# Side-chain replacements in a nanobody against an aspartyl protease

The target was an aspartyl protease from the TACK group, possibly a single domain of it: MLEPLIRENDMGKTMITIKLYGPSGTAELESLVDTGVTFTKISRSLASKIGLKPKRNILTQVATGEFVSRSAGTLEGELEGVKDLIPVVIGEDHEPAVIGYTTLEILGFKVNPITEKLESTHAVEY

The starting nanobody, numbered sequentially like the target, was: QVQLVESGGGLVQAGDSLRLSCAASGRTFSSYNMGWFRQALGKEREFVAVISASGGSTYYTDSVKGRFTISRDNAKNTVYLQMNSLKPEDTAVYYCARTLRRHIDFDNLEAAFDYWGQGTQVTVSS

Modelled complex:
């Protein structure tokens, strides 16, 4: 009887599903959260499907030191019933989607670094 | 503290070349990405070129690509902009700036760069 090694390989990853609202439709994005990444990245085909029209470029320096320009825009995102405008960058269709930390902050969530579960930060009032 | 001082501007004819220099004072010049920007009369400041801290990677706005070359000499704490085939639309005040940030949002340059020089005027007559 073999214990599946997949459980050990899945540790350290946070997967969530966010709902995206664009001018031409909506979509659900199931994706890894990467708190080391500033902006949520969606595919070009998904952006086109929901009618996102990017309004600007963001210049990104990748780990090699190379500069890459990515088209960027905003759209409404929803996570666990919380809905707000989030920034997104558009990647190529072969690139995996990723949910960046600014999306979590805007929607009032964080990843617990021990449990690797999503936690709400909304209840704090001044 | 740190200063960035641009020089090399002037009045030239269309088709001429100019070389701008930006001398940095202070320590740690080799740790910063460096950029050149310009602001024409009545317009917003715009991105021209950026060079990585090591000098190994560059990026240019489309209107100067193939005509302008950014370079740096970390031993002299200096960044350069070689401007060839100058056009009247290149007329502007040129600024150098530094950043440790890996993301440059062209609609919010002051958040992207933490220190700016005072500028040098380049005027290209037709």
């Amino acid at each position: 009887m073999l214990e599946p090694l997949i459980r050990e390989n899945d540790m350290g990853k946070t997967m969530i599903t966010i709902k995206l609202y664009g001018p031409s439709g909506t979509a659900e994005l199931e994706s890894l959260v990467d708190t080391g990444v500033t902006f949520t990245k969606i595919s070009r085909s998904l952006a086109s499907k929901i009618g996102l029209k990017p309004k600007r470029n963001i210049l990104t320096q990748v780990a090699t030191g190379e500069f890459v320009s990515r088209s960027a825009g905003t759209l409404e995102g929803e996570l666990e019933g919380v809905k707000d405008l989030i920034p997104v960058v558009i990647g190529e269709d072969h690139e995996p989607a990723v949910i960046g930390y600014t999306t979590l902050e805007i929607l009032g969530f964080k990843v617990n670094p021990i449990t690797e579960k999503l936690e709400s930060t909304h209840a704090v009032e001044y | 503290q740190v200063q960035l001082v641009e020089s090399g501007g002037g009045l030239v004819q269309a088709g001429d070349s100019l070389r701008l220099s930006c001398a940095a004072s202070g320590r740690t010049f080799s740790s910063y990405n460096m950029g050149w920007f310009r602001q024409a009369l009545g317009k917003e400041r715009e991105f021209v070129a950026v060079i990585s801290a090591s000098g190994g990677s560059t990026y240019y706005t489309d209107s100067v690509k193939g005509r302008f070359t950014i370079s740096r000499d970390n031993a002299k704490n200096t960044v350069y902009l070689q401007m060839n085939s100058l056009k009247p639309e290149d007329t502007a005040v040129y600024y150098c700036a530094r950043t440790l940030r890996r993301h440059i949002d062209f609609d919010n340059l002051e958040a992207a760069f933490d220190y700016w020089g005072q500028g040098t005027q380049v005027t290209v007559s037709s």

Every structure and binding outcome here came from computation rather than measurement.

1. Our first replacement was H103E, in CDR3, and the variant was expected to bind more tightly than the starting nanobody. Histidine had rested against the target's T38, F39 and T60. Glutamate added hydrogen bonds to the side chain and backbone of T38, suggesting that this target loop suited a good acceptor. This design became the template.

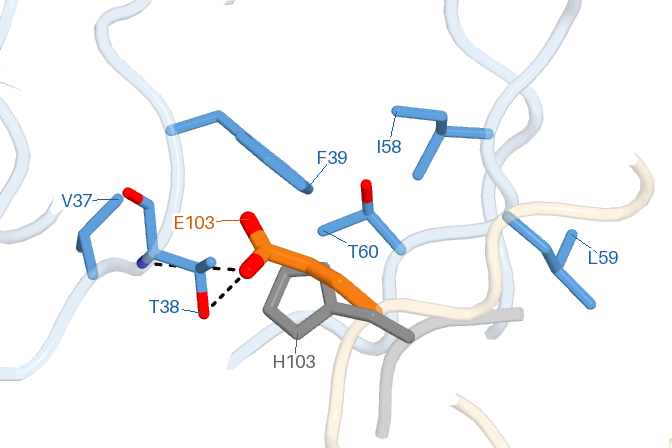
H103E beside target T38, F39 and T60, with the old side chain gray, the new one orange and target residues blue. Throughout, dashed lines are the polar contacts of just the one model drawn; the description keeps to bonds found in a majority of the models.

2. D105Y was predicted to weaken the complex. Aspartate had formed a salt bridge with the target's R56. Tyrosine gave that up, kept contact with target I58 and reached F39, while the binder's S57 and R102 lost some packing. In this setting, the new contact apparently did not cover the losses. We kept the template.

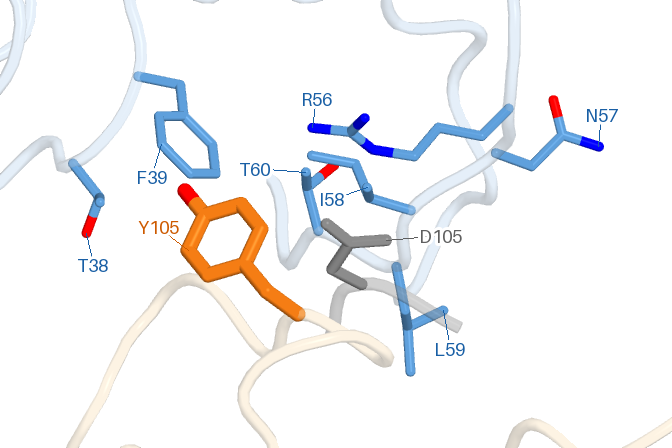
D105Y with target F39, R56 and I58.

3. Next came F106L, and the computed outcome was essentially no change. Both side chains packed against the target's L59, and the leucine's backbone also hydrogen-bonded to that of target N57. An aromatic ring seemed dispensable here, but the replacement was not adopted.

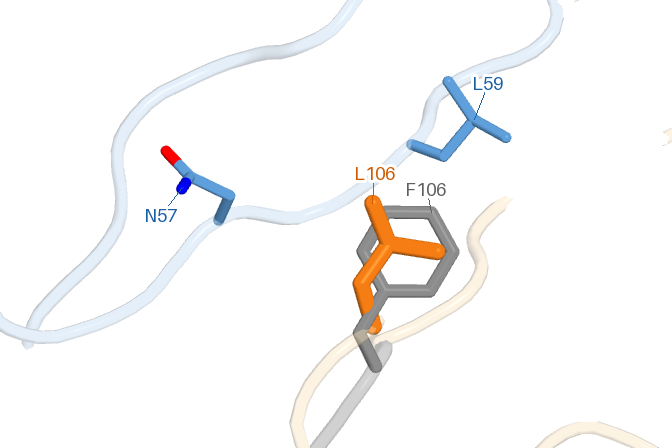
F106L with target N57 and L59.

4. N33S, R102A and E103Y were evaluated together, and the prediction was strongly unfavorable. In the template, binder N33 and R102 had hydrogen-bonded to the target's Q61, and E103 to its T38. The variant had no reliable docked structure, so we could neither trace those bonds nor blame any one replacement.

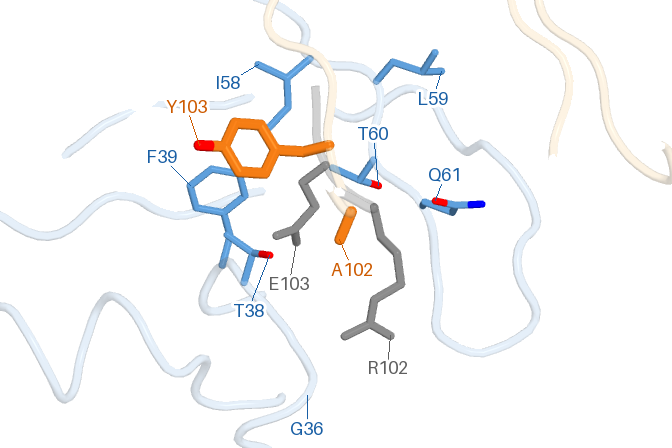
E103Y and R102A with target T38, F39 and Q61.

5. What R101E, D105Y and F106L jointly produced was tighter predicted binding. Binder position 101 went from a glancing contact to no lasting one. Y105 traded the salt bridge for packing against the target's F39, R56 and I58, and L106 lay along target N57, I58 and L59, with a backbone bond to N57. Neither D105Y nor F106L had helped alone, so context mattered, although R101E was never isolated. All three entered the template.

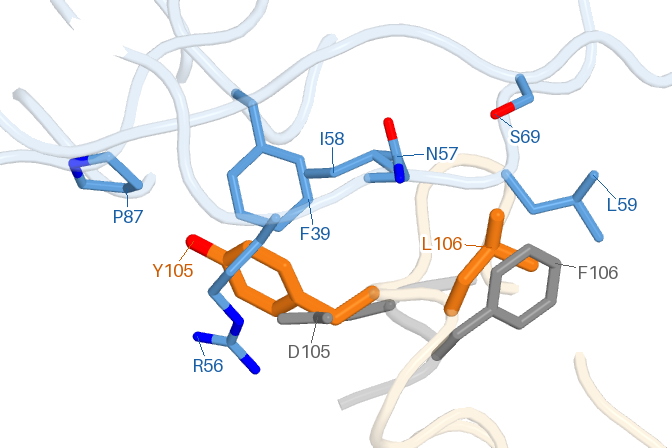
D105Y and F106L with target F39, R56, N57, I58 and L59.

6. Introducing S52I, I104A and Y105H lowered predicted binding sharply. In CDR2, position 52 switched from the target's F67 to its Q61. A104 kept the backbone bond to target L59, and H105 touched the same residues as tyrosine had. These modest shifts did not explain so large a decline, and the template stood.

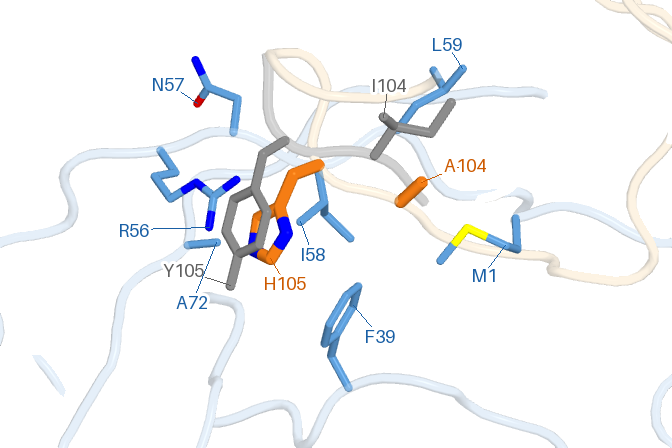
Y105H and I104A with target F39, R56, I58 and L59.

7. The D107Y variant was expected to bind far more weakly than the template. D107 had formed a salt bridge with the target's R56, and with tyrosine there, no dependable pose emerged. With position 105 already uncharged, R56 had probably lost its remaining acidic partner.

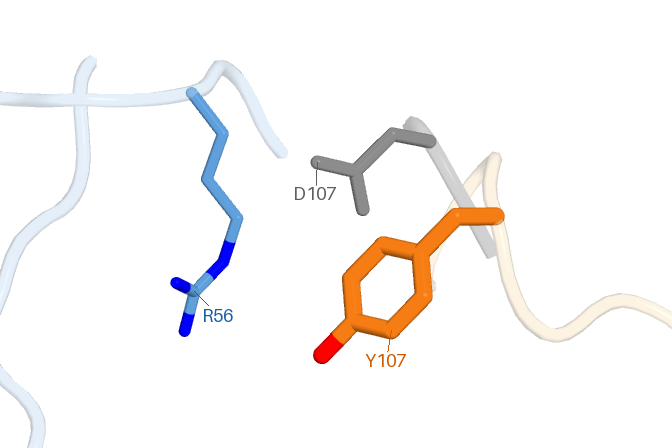
D107Y with target R56.

8. N33D, I51D and D107L together were predicted to weaken the complex greatly. Binder N33 had contacted the target's Q61 and F67, I51 had only grazed F67, and D107 had paired with target R56. The variant could not be placed with confidence. That fitted a need for the salt bridge, though either new aspartate could also have done harm.

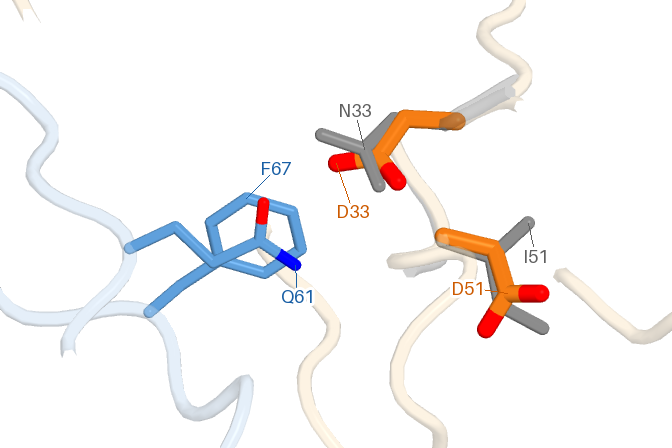
N33D and I51D, laid onto the template's pose, with target Q61 and F67.

9. We then came to T99L, in CDR3, where the modelled outcome was an improvement. Threonine had made no consistent contact with the target, whereas leucine reached its F67. Covering that aromatic ring with a longer, nonpolar side chain plausibly outweighed the packing lost between binder R102 and target Q61. L99 joined the template.

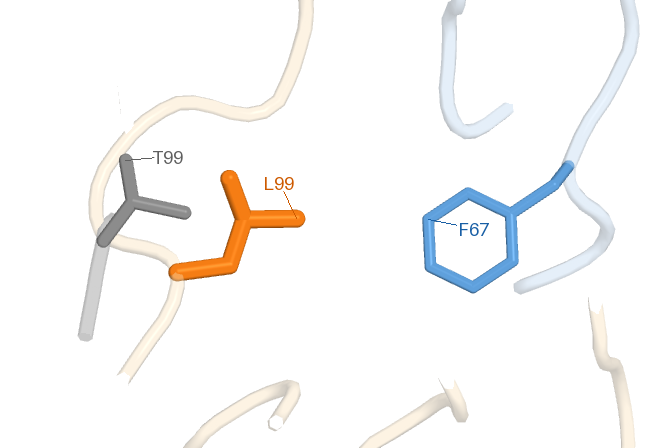
T99L with target F67.

10. For E103S, the computed call was strongly unfavorable. Serine still touched the target's T38, F39 and T60 and hydrogen-bonded to T60, but glutamate's bonds to the backbone of T38 and F39 were gone. Binder S52 and L109 also lost contacts. Like the earlier histidine, serine seemed unable to match a carboxylate that reached the loop's backbone.

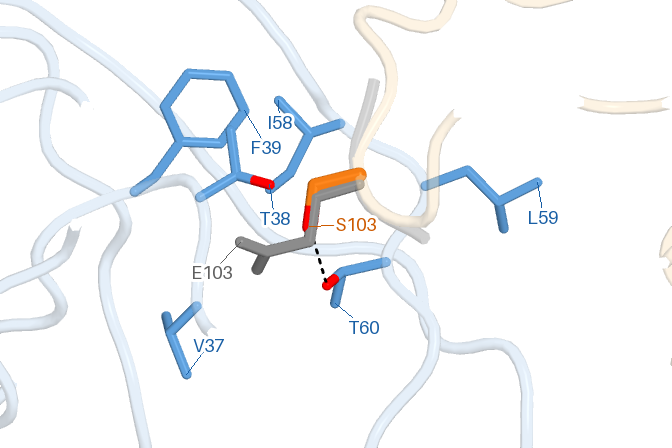
E103S with target T38, F39 and T60.

11. L106P gave much weaker predicted binding. Leucine had packed along the target strand from N57 to L59 and made a backbone bond to N57. The proline variant yielded no trustworthy pose. Proline lacks an amide hydrogen and restricts the backbone, so it probably disrupted this pairing of the two chains.

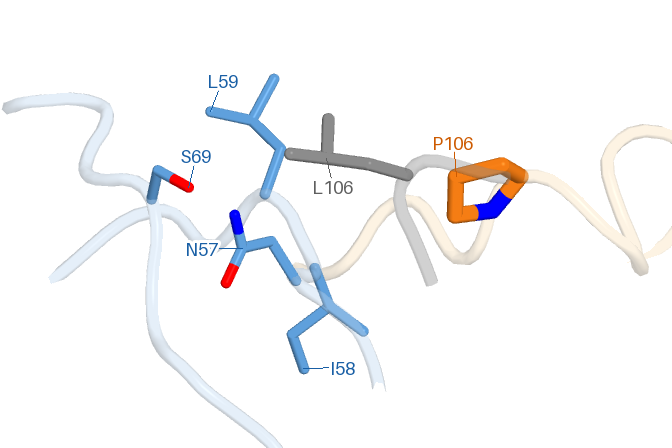
L106P with target N57, I58 and L59.

12. Introducing Y105E reduced expected binding steeply. Glutamate formed a salt bridge with the target's R56 but gave up tyrosine's packing on F39, R56 and I58, and binder L99 slipped off target F67. In this template, a second acid for R56 appeared to be a poor exchange for the ring.

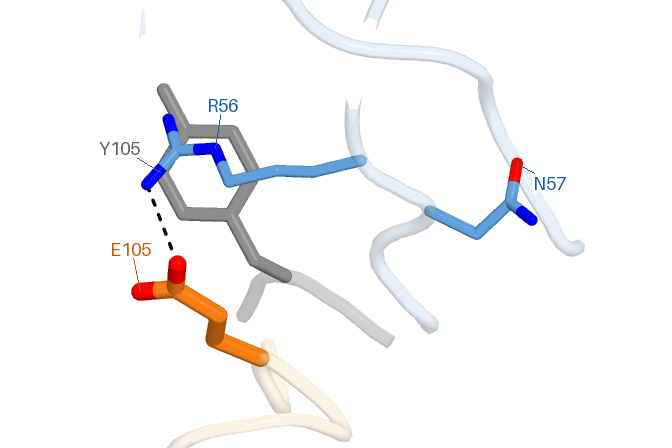
Y105E with target R56 and N57, the old binder laid onto the new pose.

13. The L109V variant was expected to hold the target far less tightly. Leucine had touched the target's L59, while the shorter valine made no steady contact. Other contacts shifted too, with binder L99 leaving target F67 and E103 losing its bond to target T38. One missing carbon may thus have unsettled much of CDR3.

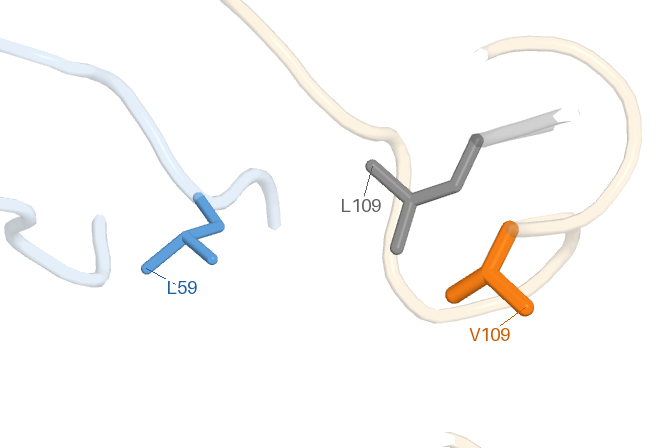
L109V with target L59.

14. I104K was predicted to strengthen the complex. Isoleucine and lysine made the same backbone hydrogen bond to the target's L59, and no new contact accounted for the gain. Lysine may simply have been more comfortable facing solvent. K104 was carried into the template.

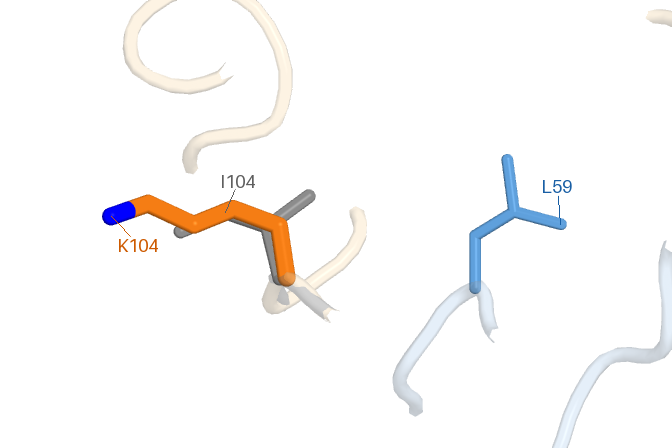
I104K with target L59.

15. For S52Y, the modelled outcome was a large decline. The small serine had sat against the target's F67, and tyrosine left the complex without a credible pose. The site probably had little room, a reading consistent with the earlier design that included S52I.

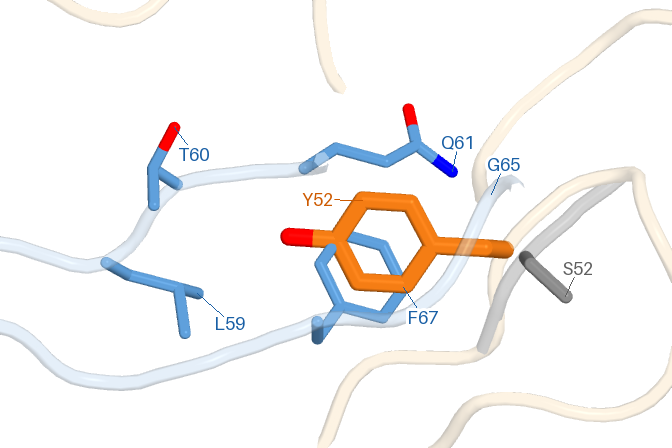
S52Y, laid onto the template's pose, with target Q61 and F67.

16. Y105T was evaluated, and the prediction was markedly unfavorable. Threonine still touched the target's R56 and I58 but fell short of F39, and binder L106 lost its contact with target I58. As with glutamate, the result suggested that this template relied on a ring spanning the target's strand and loop.

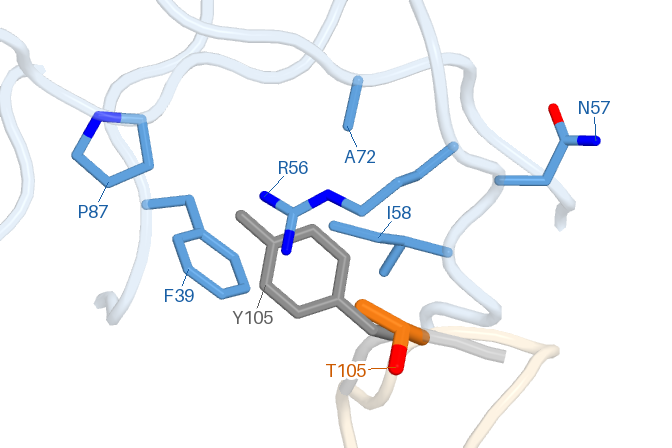
Y105T with target F39, R56 and I58.

The best overall was design 14, which carried T99L, R101E, H103E, I104K, D105Y and F106L. It had a confidently modelled interface and was predicted to bind far better than the starting nanobody.

Its sequence was: QVQLVESGGGLVQAGDSLRLSCAASGRTFSSYNMGWFRQALGKEREFVAVISASGGSTYYTDSVKGRFTISRDNAKNTVYLQMNSLKPEDTAVYYCARLLEREKYLDNLEAAFDYWGQGTQVTVSS

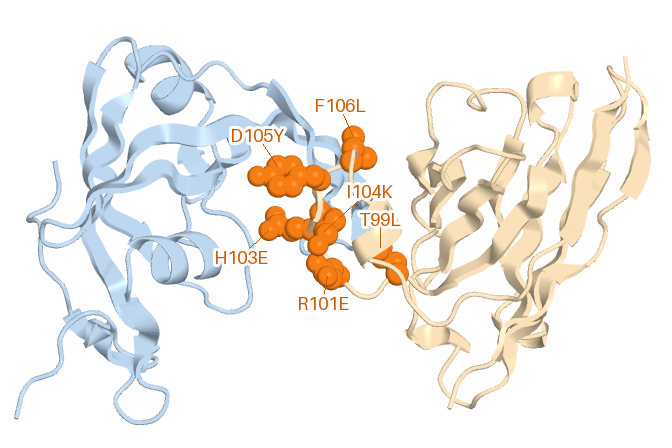
The whole final complex, with the target pale blue, the binder pale orange and side chains that differ from the start as orange spheres.

So what did this target want? The predictions favored a CDR3 running along its R56 to Q61 strand, with backbone bonds from binder positions 102, 104 and 106 to target Q61, L59 and N57. Around that core, they favored glutamate at 103 for the target's T38 and F39 backbone, aspartate at 107 for its R56, and lysine over isoleucine at 104. Tyrosine at 105, covering target F39 and I58, was preferred only once E101 and L106 accompanied it.

They also favored nonpolar cover for the target's L59, from leucines at 106 and 109, and for its F67, from leucine at 99 alongside binder N33, V50 and a small S52. They argued against bulk at 52, proline at 106, shorter side chains at 103 or 109, giving up the ring at 105 in that setting, and removing the acid at 107.